# Editing a nanobody against an Acinetobacter glycoside hydrolase

The target was a glycoside hydrolase family 19 catalytic domain-containing protein from Acinetobacter.

Target sequence: MALSKAGFDHVRDKLFKGKLKQTHVNNINAILLAVNKYKVTDLQQVAYILATAYHETNATMEPVREAYWLSEAWRKKNLRYWPWYGRGHVQLTWQVNYERADQKLRLGGKLIKNPDLAMQSTISAEILVLGSKEGWFTNKKLDDFINLQKTDYEGARRIINGTDKAKLVAGYAAIFEDALEK

Starting nanobody, numbered sequentially: QVQLVESGGGLVQPGGSLRLSCAASGFTSDNYIVAWFRQAPGKEREGVSWLEADNGDTTYVDSVKDRFTISRHNANNTVYLQMNMLKPEDTAIYYCAANDISSKESLRHPELYWGQGTQVTVSS

This is the structural model for those sequences.
Amino acid sequence: MALSKAGFDHVRDKLFKGKLKQTHVNNINAILLAVNKYKVTDLQQVAYILATAYHETNATMEPVREAYWLSEAWRKKNLRYWPWYGRGHVQLTWQVNYERADQKLRLGGKLIKNPDLAMQSTISAEILVLGSKEGWFTNKKLDDFINLQKTDYEGARRIINGTDKAKLVAGYAAIFEDALEK
Amino acid sequence: QVQLVESGGGLVQPGGSLRLSCAASGFTSDNYIVAWFRQAPGKEREGVSWLEADNGDTTYVDSVKDRFTISRHNANNTVYLQMNMLKPEDTAIYYCAANDISSKESLRHPELYWGQGTQVTVSS
Repeated sequence: MALSKAGFDHVRDKLFKGKLKQTHVNNINAILLAVNKYKVTDLQQVAYILATAYHETNATMEPVREAYWLSEAWRKKNLRYWPWYGRGHVQLTWQVNYERADQKLRLGGKLIKNPDLAMQSTISAEILVLGSKEGWFTNKKLDDFINLQKTDYEGARRIINGTDKAKLVAGYAAIFEDALEK
Repeated sequence: QVQLVESGGGLVQPGGSLRLSCAASGFTSDNYIVAWFRQAPGKEREGVSWLEADNGDTTYVDSVKDRFTISRHNANNTVYLQMNMLKPEDTAIYYCAANDISSKESLRHPELYWGQGTQVTVSS
């Protein structure tokens, strides 16, 4: 699974205000590499994964630290799940989810010893893709909403969150679907 | 509508001082943070100092600690960055930024408000 030049032109125009940075390209490709690694072959599932990253990274496609514009001291004081605060394309949060990601990606405890590894593009993309495929975050998974019988982009929001912004993310998914088909 | 306007930048010799101002308006509560960021040529924008509006708590990165002071003047709703003992490596565009911290959603999907930036140049 890869995005063609025409596919990149489509997302540039529709989602990146006509300007596509190298970091956008690199991170889209990192996610698609993880998609290929974990054999997510349904194009609509891949589109939803990309839409999730777009929304959760505030359109940068880069891994994001929760409250990234604030200091580490602020995060320690104010986030009760510190140091296990949101990181990456999917905003991996809580110690139990970091432990599950470490085990599932076979990182040997490295993610627990250094939670900032969830900010590395490869690891972050794998957490997003495999976690969405297997339902690590809410027990809901891609196949529950997007399969041969249905494409429920709005319902798929429950894979990582409640239903807030469900229509918005569904709209992003439709754009990524069109781009993947080019 | 939240608006931030910076001023006070300029050219200064090493060891000199500057005071940057950030006039803030449009916030509906004191539950926000005002921060100074800087961006040197060819580098990513980085946080320098933070002030919590409701309790006055301040935070600094190590490289400016004891040289820079962030403060707030409540009467005119202005945040200042007093920069002392300036070094050539402090040369950058300085940005005032702010965000509401009243909800967990704002921490994950922040609407950062940015000023236009003010140039600080420390030349030897």

Every structure and outcome here was computed, and none was measured.

## Trial 1

Changing the nanobody's isoleucine 33 to leucine, threonine 59 to valine, leucine 107 to arginine and leucine 112 to methionine lowered predicted binding. The edits spanned all three CDRs, but neither design had a reliable pose, so contacts could not explain the result. The starting design remained the reference.

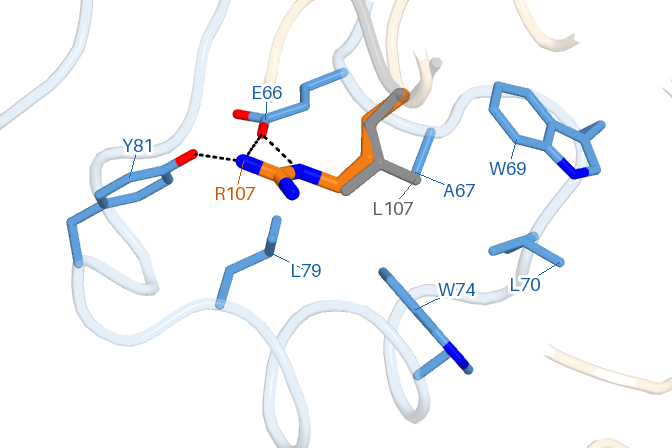
Leucine 107 to arginine, with the old side chain gray, the new one orange and target residues, including Glu66, Ala67 and Trp74, blue. The close-ups each come from a single predicted structure, whose polar contacts are dashed; some don't hold up in repeat predictions, and the text doesn't count them.

## Trial 2

Tryptophan 50 to arginine in CDR2 and proline 110 to asparagine in CDR3 yielded a binder expected to grip less firmly than the reference. Both replaced rings with polar side chains, but the pose was still uncertain and offered no explanation.

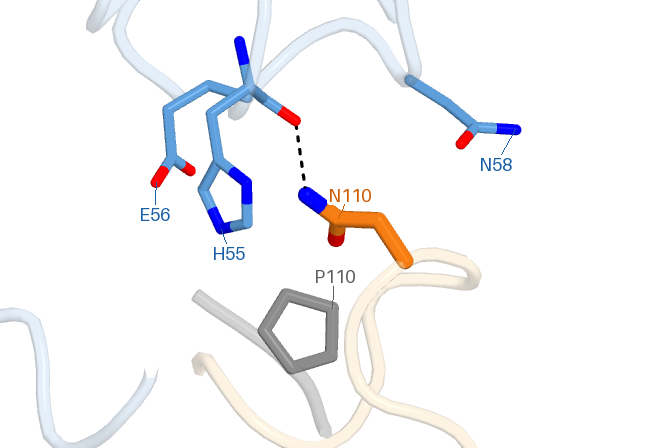
Proline 110 to asparagine near target His55, Glu56 and Asn58, with the old binder superposed on the new pose.

## Trial 3

With asparagine 99 to glycine and isoleucine 101 to valine, both in CDR3, modelled affinity improved greatly. A credible pose emerged, with Val101 packed against target Trp74 and Gly99 just grazing target Trp69. Smaller residues may have let the loop settle against these bulky indoles, though neither edit was tested alone. This became the reference.

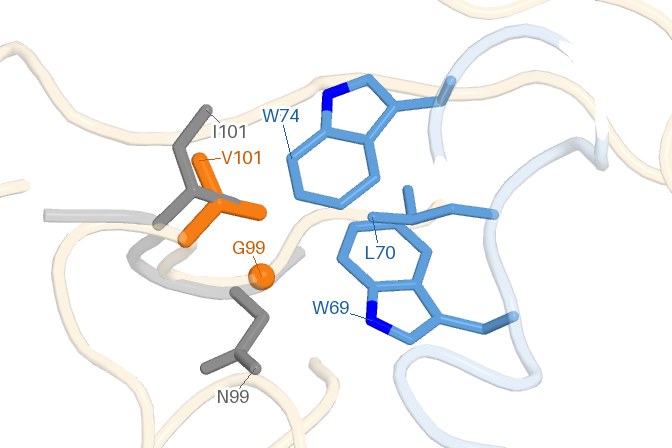
Isoleucine 101 to valine and asparagine 99 to glycine, with target Trp69, Leu70 and Trp74.

## Trial 4

The predicted effect of serine 102 to aspartate and leucine 112 to glutamate, both in CDR3, was strongly unfavorable. Position 102 made no lasting contact either way, but Glu112 gave up the leucine's packing against target Trp69. The pose shifted, and binder Arg108 lost its salt bridge to target Glu66 and hydrogen bond to target Thr93. A carboxylate probably suited the aromatic surface poorly.

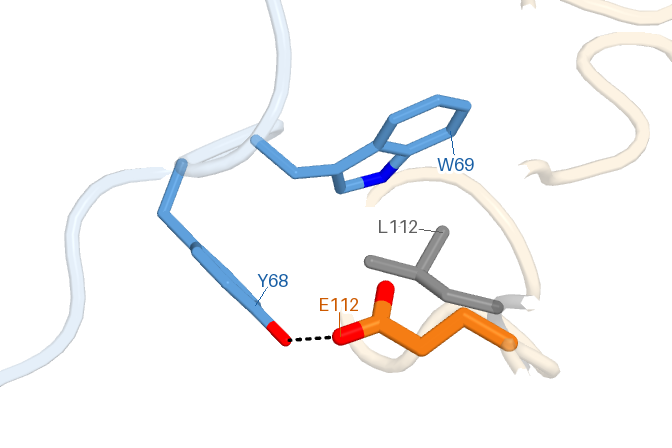
Leucine 112 to glutamate, beside target Tyr68 and Trp69.

## Trial 5

Aspartate 57 to threonine in CDR2 and proline 110 to arginine in CDR3 made a much worse binder in the model. Arg110 traded the proline's packing against target Tyr68 and Trp69 for contacts with target His55 and Asn58. Salt bridges vanished from binder positions 52 and 57 to target Lys77, and from binder Arg108 to target Glu66. Extra packing by binder Val101 and Leu107 apparently could not compensate.

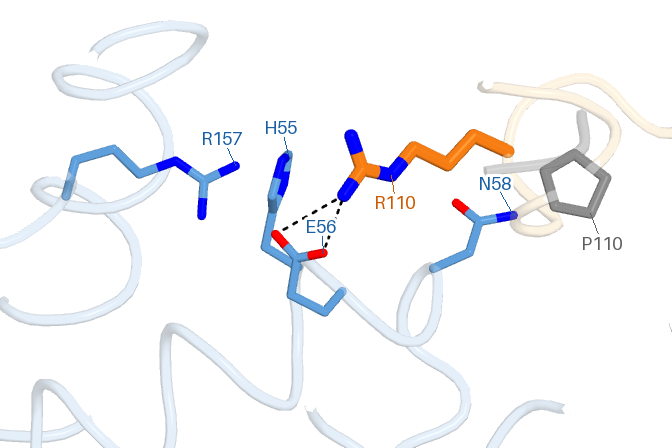
Proline 110 to arginine near target His55, Glu56 and Asn58, with the old binder superposed on the new pose.

## Trial 6

For tryptophan 50 to glutamine, leucine 107 to tyrosine, arginine 108 to glutamine and leucine 112 to phenylalanine, the computed change in binding was a large decrease. Binder Trp50 had hydrogen-bonded to the target's Trp69 backbone and lain against its Leu70 and Ser71. The leucines had packed against target Trp74 and Trp69, and Arg108 had paired with target Glu66. The variant could not be placed reliably, and no single edit could be blamed.

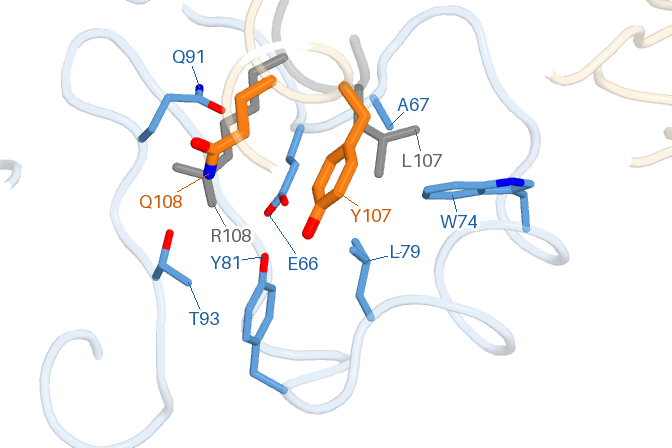
Leucine 107 to tyrosine and arginine 108 to glutamine, with target Glu66, Ala67, Trp74 and Thr93.

## Trial 7

After glutamate 52 to histidine, glycine 99 to asparagine, leucine 107 to valine and leucine 112 to isoleucine, predicted binding fell sharply. His52 lost the glutamate's contacts with target Trp74 and Lys77, Val107 lacked the leucine's backbone hydrogen bond to target Ala67, and binder Val101 came off Trp74. Asn99 and Ile112 both packed against target Trp69, so the damage more likely lay around Trp74 and Ala67.

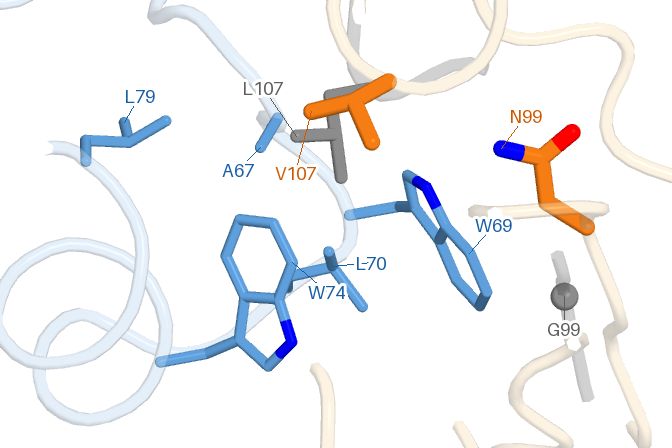
Leucine 107 to valine and glycine 99 to asparagine, with target Ala67, Trp69 and Trp74.

## Trial 8

Alanine 53 to isoleucine and leucine 112 to valine gave a binder predicted to hold the target more firmly. Position 53, in CDR2, made no persistent contact before or after, and Val112 packed against target Trp69 as leucine had. The contacts did not explain the gain. Both edits were carried into the reference.

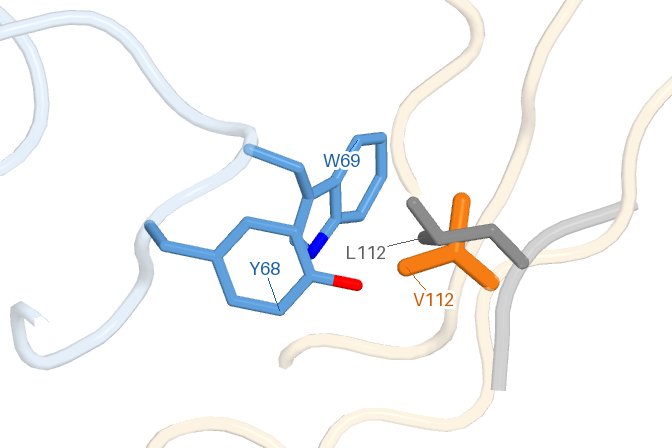
Leucine 112 to valine, beside target Tyr68 and Trp69.

## Trial 9

With threonine 59 to alanine, alanine 98 to proline, glycine 99 to alanine and valine 101 to threonine, expected affinity was badly compromised. No dependable pose remained. The first three positions had only brushed the target, whereas Val101 had packed against its Trp74. A hydroxyl at that nonpolar contact, or a more restricted backbone at the start of CDR3, could have been responsible.

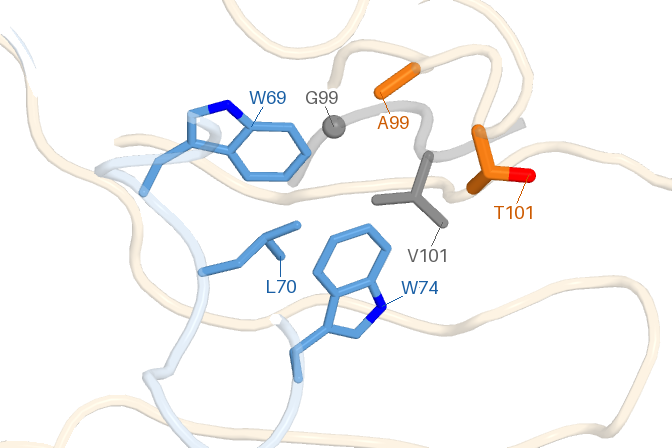
Valine 101 to threonine and glycine 99 to alanine, with target Trp69, Leu70 and Trp74.

## Trial 10

Asparagine 55 to phenylalanine, leucine 107 to phenylalanine, proline 110 to alanine and valine 112 to threonine had a very unfavorable effect on modelled binding. The pose became uncertain. Asn55 had hardly reached target Lys77, but the other three had covered target Ala67, Tyr68, Trp69 and Trp74. Changing size, rigidity and polarity together plausibly spoiled that hydrophobic fit.

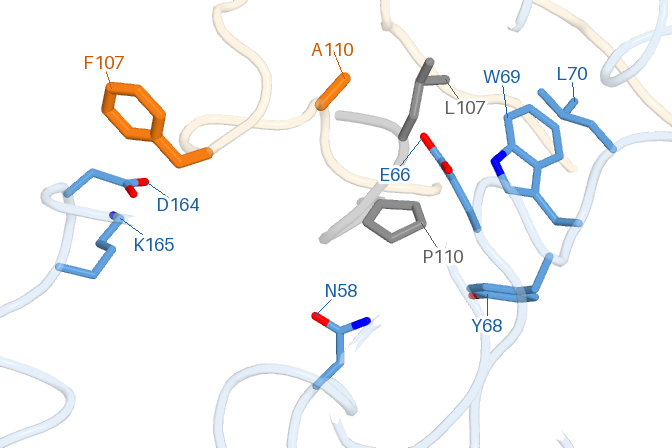
Leucine 107 to phenylalanine and proline 110 to alanine near target Glu66, Tyr68 and Trp69, with the variant superposed on the earlier pose.

## Trial 11

Leucine 107 to glycine with arginine 108 to tyrosine was predicted to make a far worse binder. Arg108 had bridged to target Glu66, packed against target Gln91 and hydrogen-bonded to target Tyr81 and Thr93, a network suited to a charged group rich in donors. Tyrosine kept none of it, and Gly107 only skimmed the surface. The binder moved, losing packing against target His55, Tyr68 and Trp74.

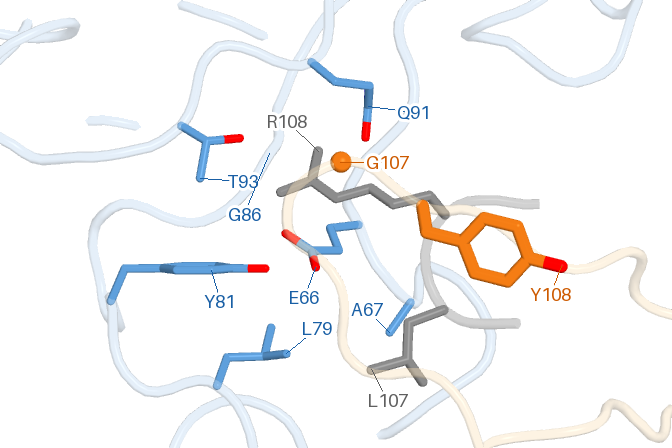
Arginine 108 to tyrosine and leucine 107 to glycine, with target Glu66, Ala67, Tyr81 and Thr93.

## Trial 12

In CDR2, glutamate 52 to leucine, asparagine 55 to tyrosine, aspartate 57 to glutamine and threonine 59 to serine brought a large decrease in computed binding. Gln57 and Ser59 hydrogen-bonded to target Lys77 and Ser71, respectively, while Leu52 and Tyr55 found no stable partner. Removing both acids that had paired with Lys77 may have been costly, as may the loss of packing against target Trp74 by binder positions 52 and 101.

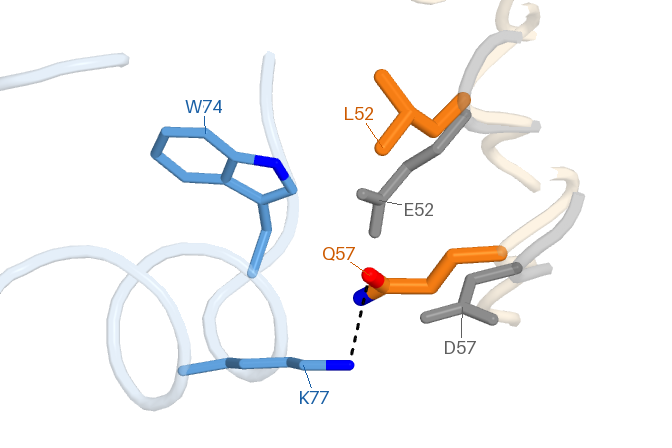
Aspartate 57 to glutamine and glutamate 52 to leucine, with target Trp74 and Lys77.

## Trial 13

Glutamate 52 to lysine and arginine 108 to histidine sent predicted binding steeply down. Lys52 lost contact with target Trp74 and Lys77, perhaps repelled by the latter. His108 still hydrogen-bonded to target Glu66, but this shorter, mostly neutral side chain made no salt bridge and missed target Tyr81, Gln91 and Thr93.

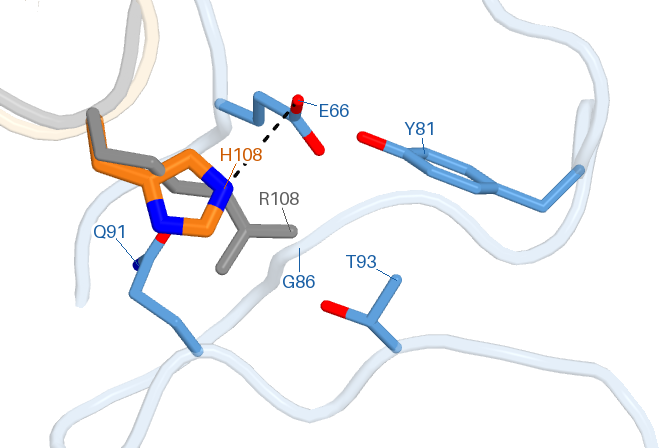
Arginine 108 to histidine, with target Glu66, Tyr81, Gln91 and Thr93.

## Trial 14

Glutamate 52 to aspartate, arginine 108 to tyrosine, proline 110 to leucine and valine 112 to threonine produced a binder expected to grip far less firmly. It had no trustworthy pose. Losing the arginine's polar network while disturbing the packing against target Tyr68 and Trp69 was a likely cause.

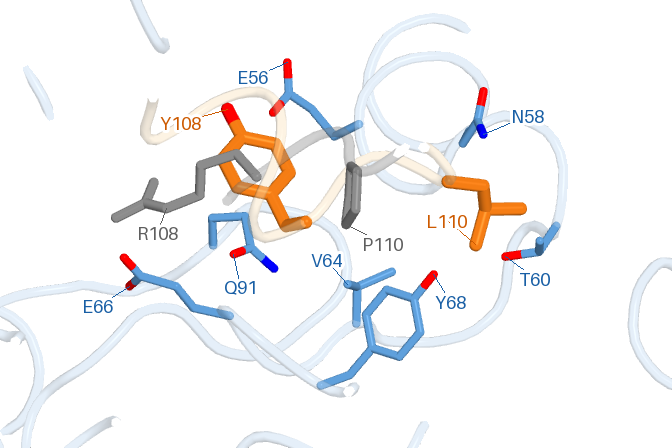
Arginine 108 to tyrosine and proline 110 to leucine, with target Asn58, Glu66, Tyr68 and Gln91.

## Trial 15

With alanine 35 to tryptophan in CDR1 and tryptophan 50 to valine in CDR2, modelled affinity suffered severely. The pose was no longer well defined. Ala35 had sat just within reach of target Trp69, so an indole there may have been too large. Valine also lacked the ring and side-chain donor that binder Trp50 had offered target residues 69 to 71.

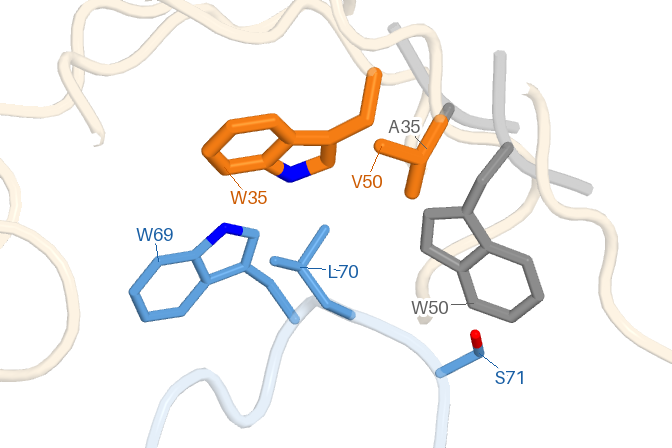
Tryptophan 50 to valine and alanine 35 to tryptophan, with target Trp69, Leu70 and Ser71.

## Trial 16

For isoleucine 33 to valine, glutamate 52 to threonine, glutamate 105 to aspartate and valine 112 to isoleucine, the computed change in binding was an increase. Val33, in CDR1, kept the packing against target Trp69, Leu70 and Trp74. Thr52 gave up the salt bridge to target Lys77 and hydrogen-bonded to Trp74, so an acid at 52 was apparently dispensable.

In CDR3, Asp105 gained a salt bridge to target Lys165 while staying near the like charge of target Asp164, and Ile112 reached target Tyr68 as well as Trp69. Binder Thr59 and Arg108 added hydrogen bonds to target Ser71 and Asn58, respectively. No edit could be credited alone, and all four were kept.

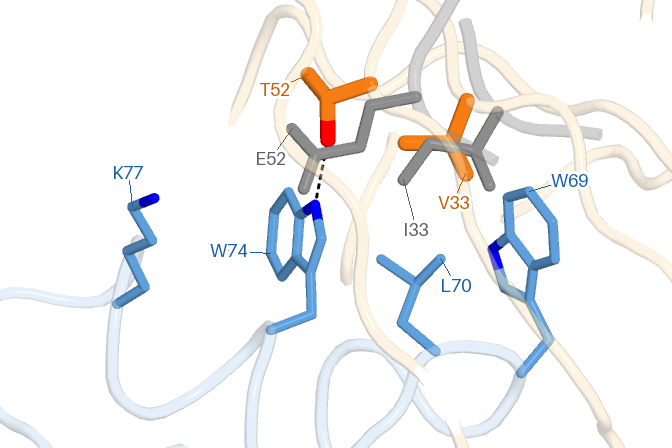
Isoleucine 33 to valine and glutamate 52 to threonine, with target Trp69, Leu70, Trp74 and Lys77.

## What the target wants from a binder

The best design combined the edits of trials 3, 8 and 16. It had a confidently modelled interface and was predicted to bind far better than the start.

Final sequence: QVQLVESGGGLVQPGGSLRLSCAASGFTSDNYVVAWFRQAPGKEREGVSWLTIDNGDTTYVDSVKDRFTISRHNANNTVYLQMNMLKPEDTAIYYCAAGDVSSKDSLRHPEIYWGQGTQVTVSS

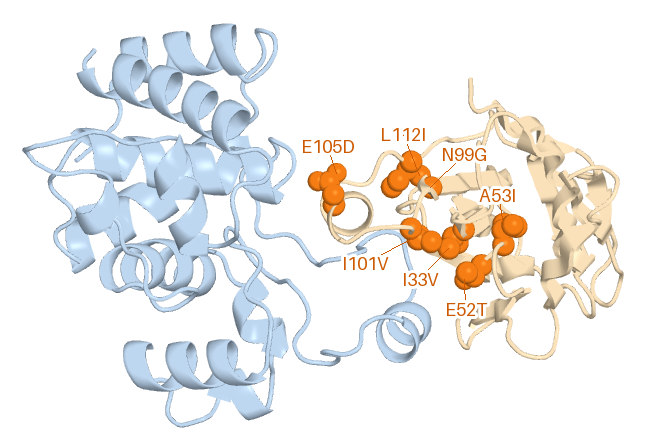
The final complex, with the target pale blue, the binder pale orange and side chains that differ from the start as orange spheres.

The predictions favored closely fitting nonpolar cover for the target's Tyr68, Trp69, Leu70 and Trp74. The binder supplied it through Val33, framework Phe37, Trp50, Val101, Leu107, Pro110 and an aliphatic residue at 112, with small residues at 35 and 99.

Around that patch they favored matched polar partners: binder Arg108 for target Glu66, Tyr81 and Thr93, binder His109 for target His55 and Asn58, and aspartates at 57 and 105 for target Lys77 and Lys165. Binder threonines at 52 and 59 provided hydrogen bonds to target Trp74 and Ser71.

They argued against replacing binder Trp50, Asp57, Leu107, Arg108 or Pro110, enlarging position 35 or 99, or making 101 or 112 polar. Each warning came from combined edits, so the cost of any one substitution remained an inference.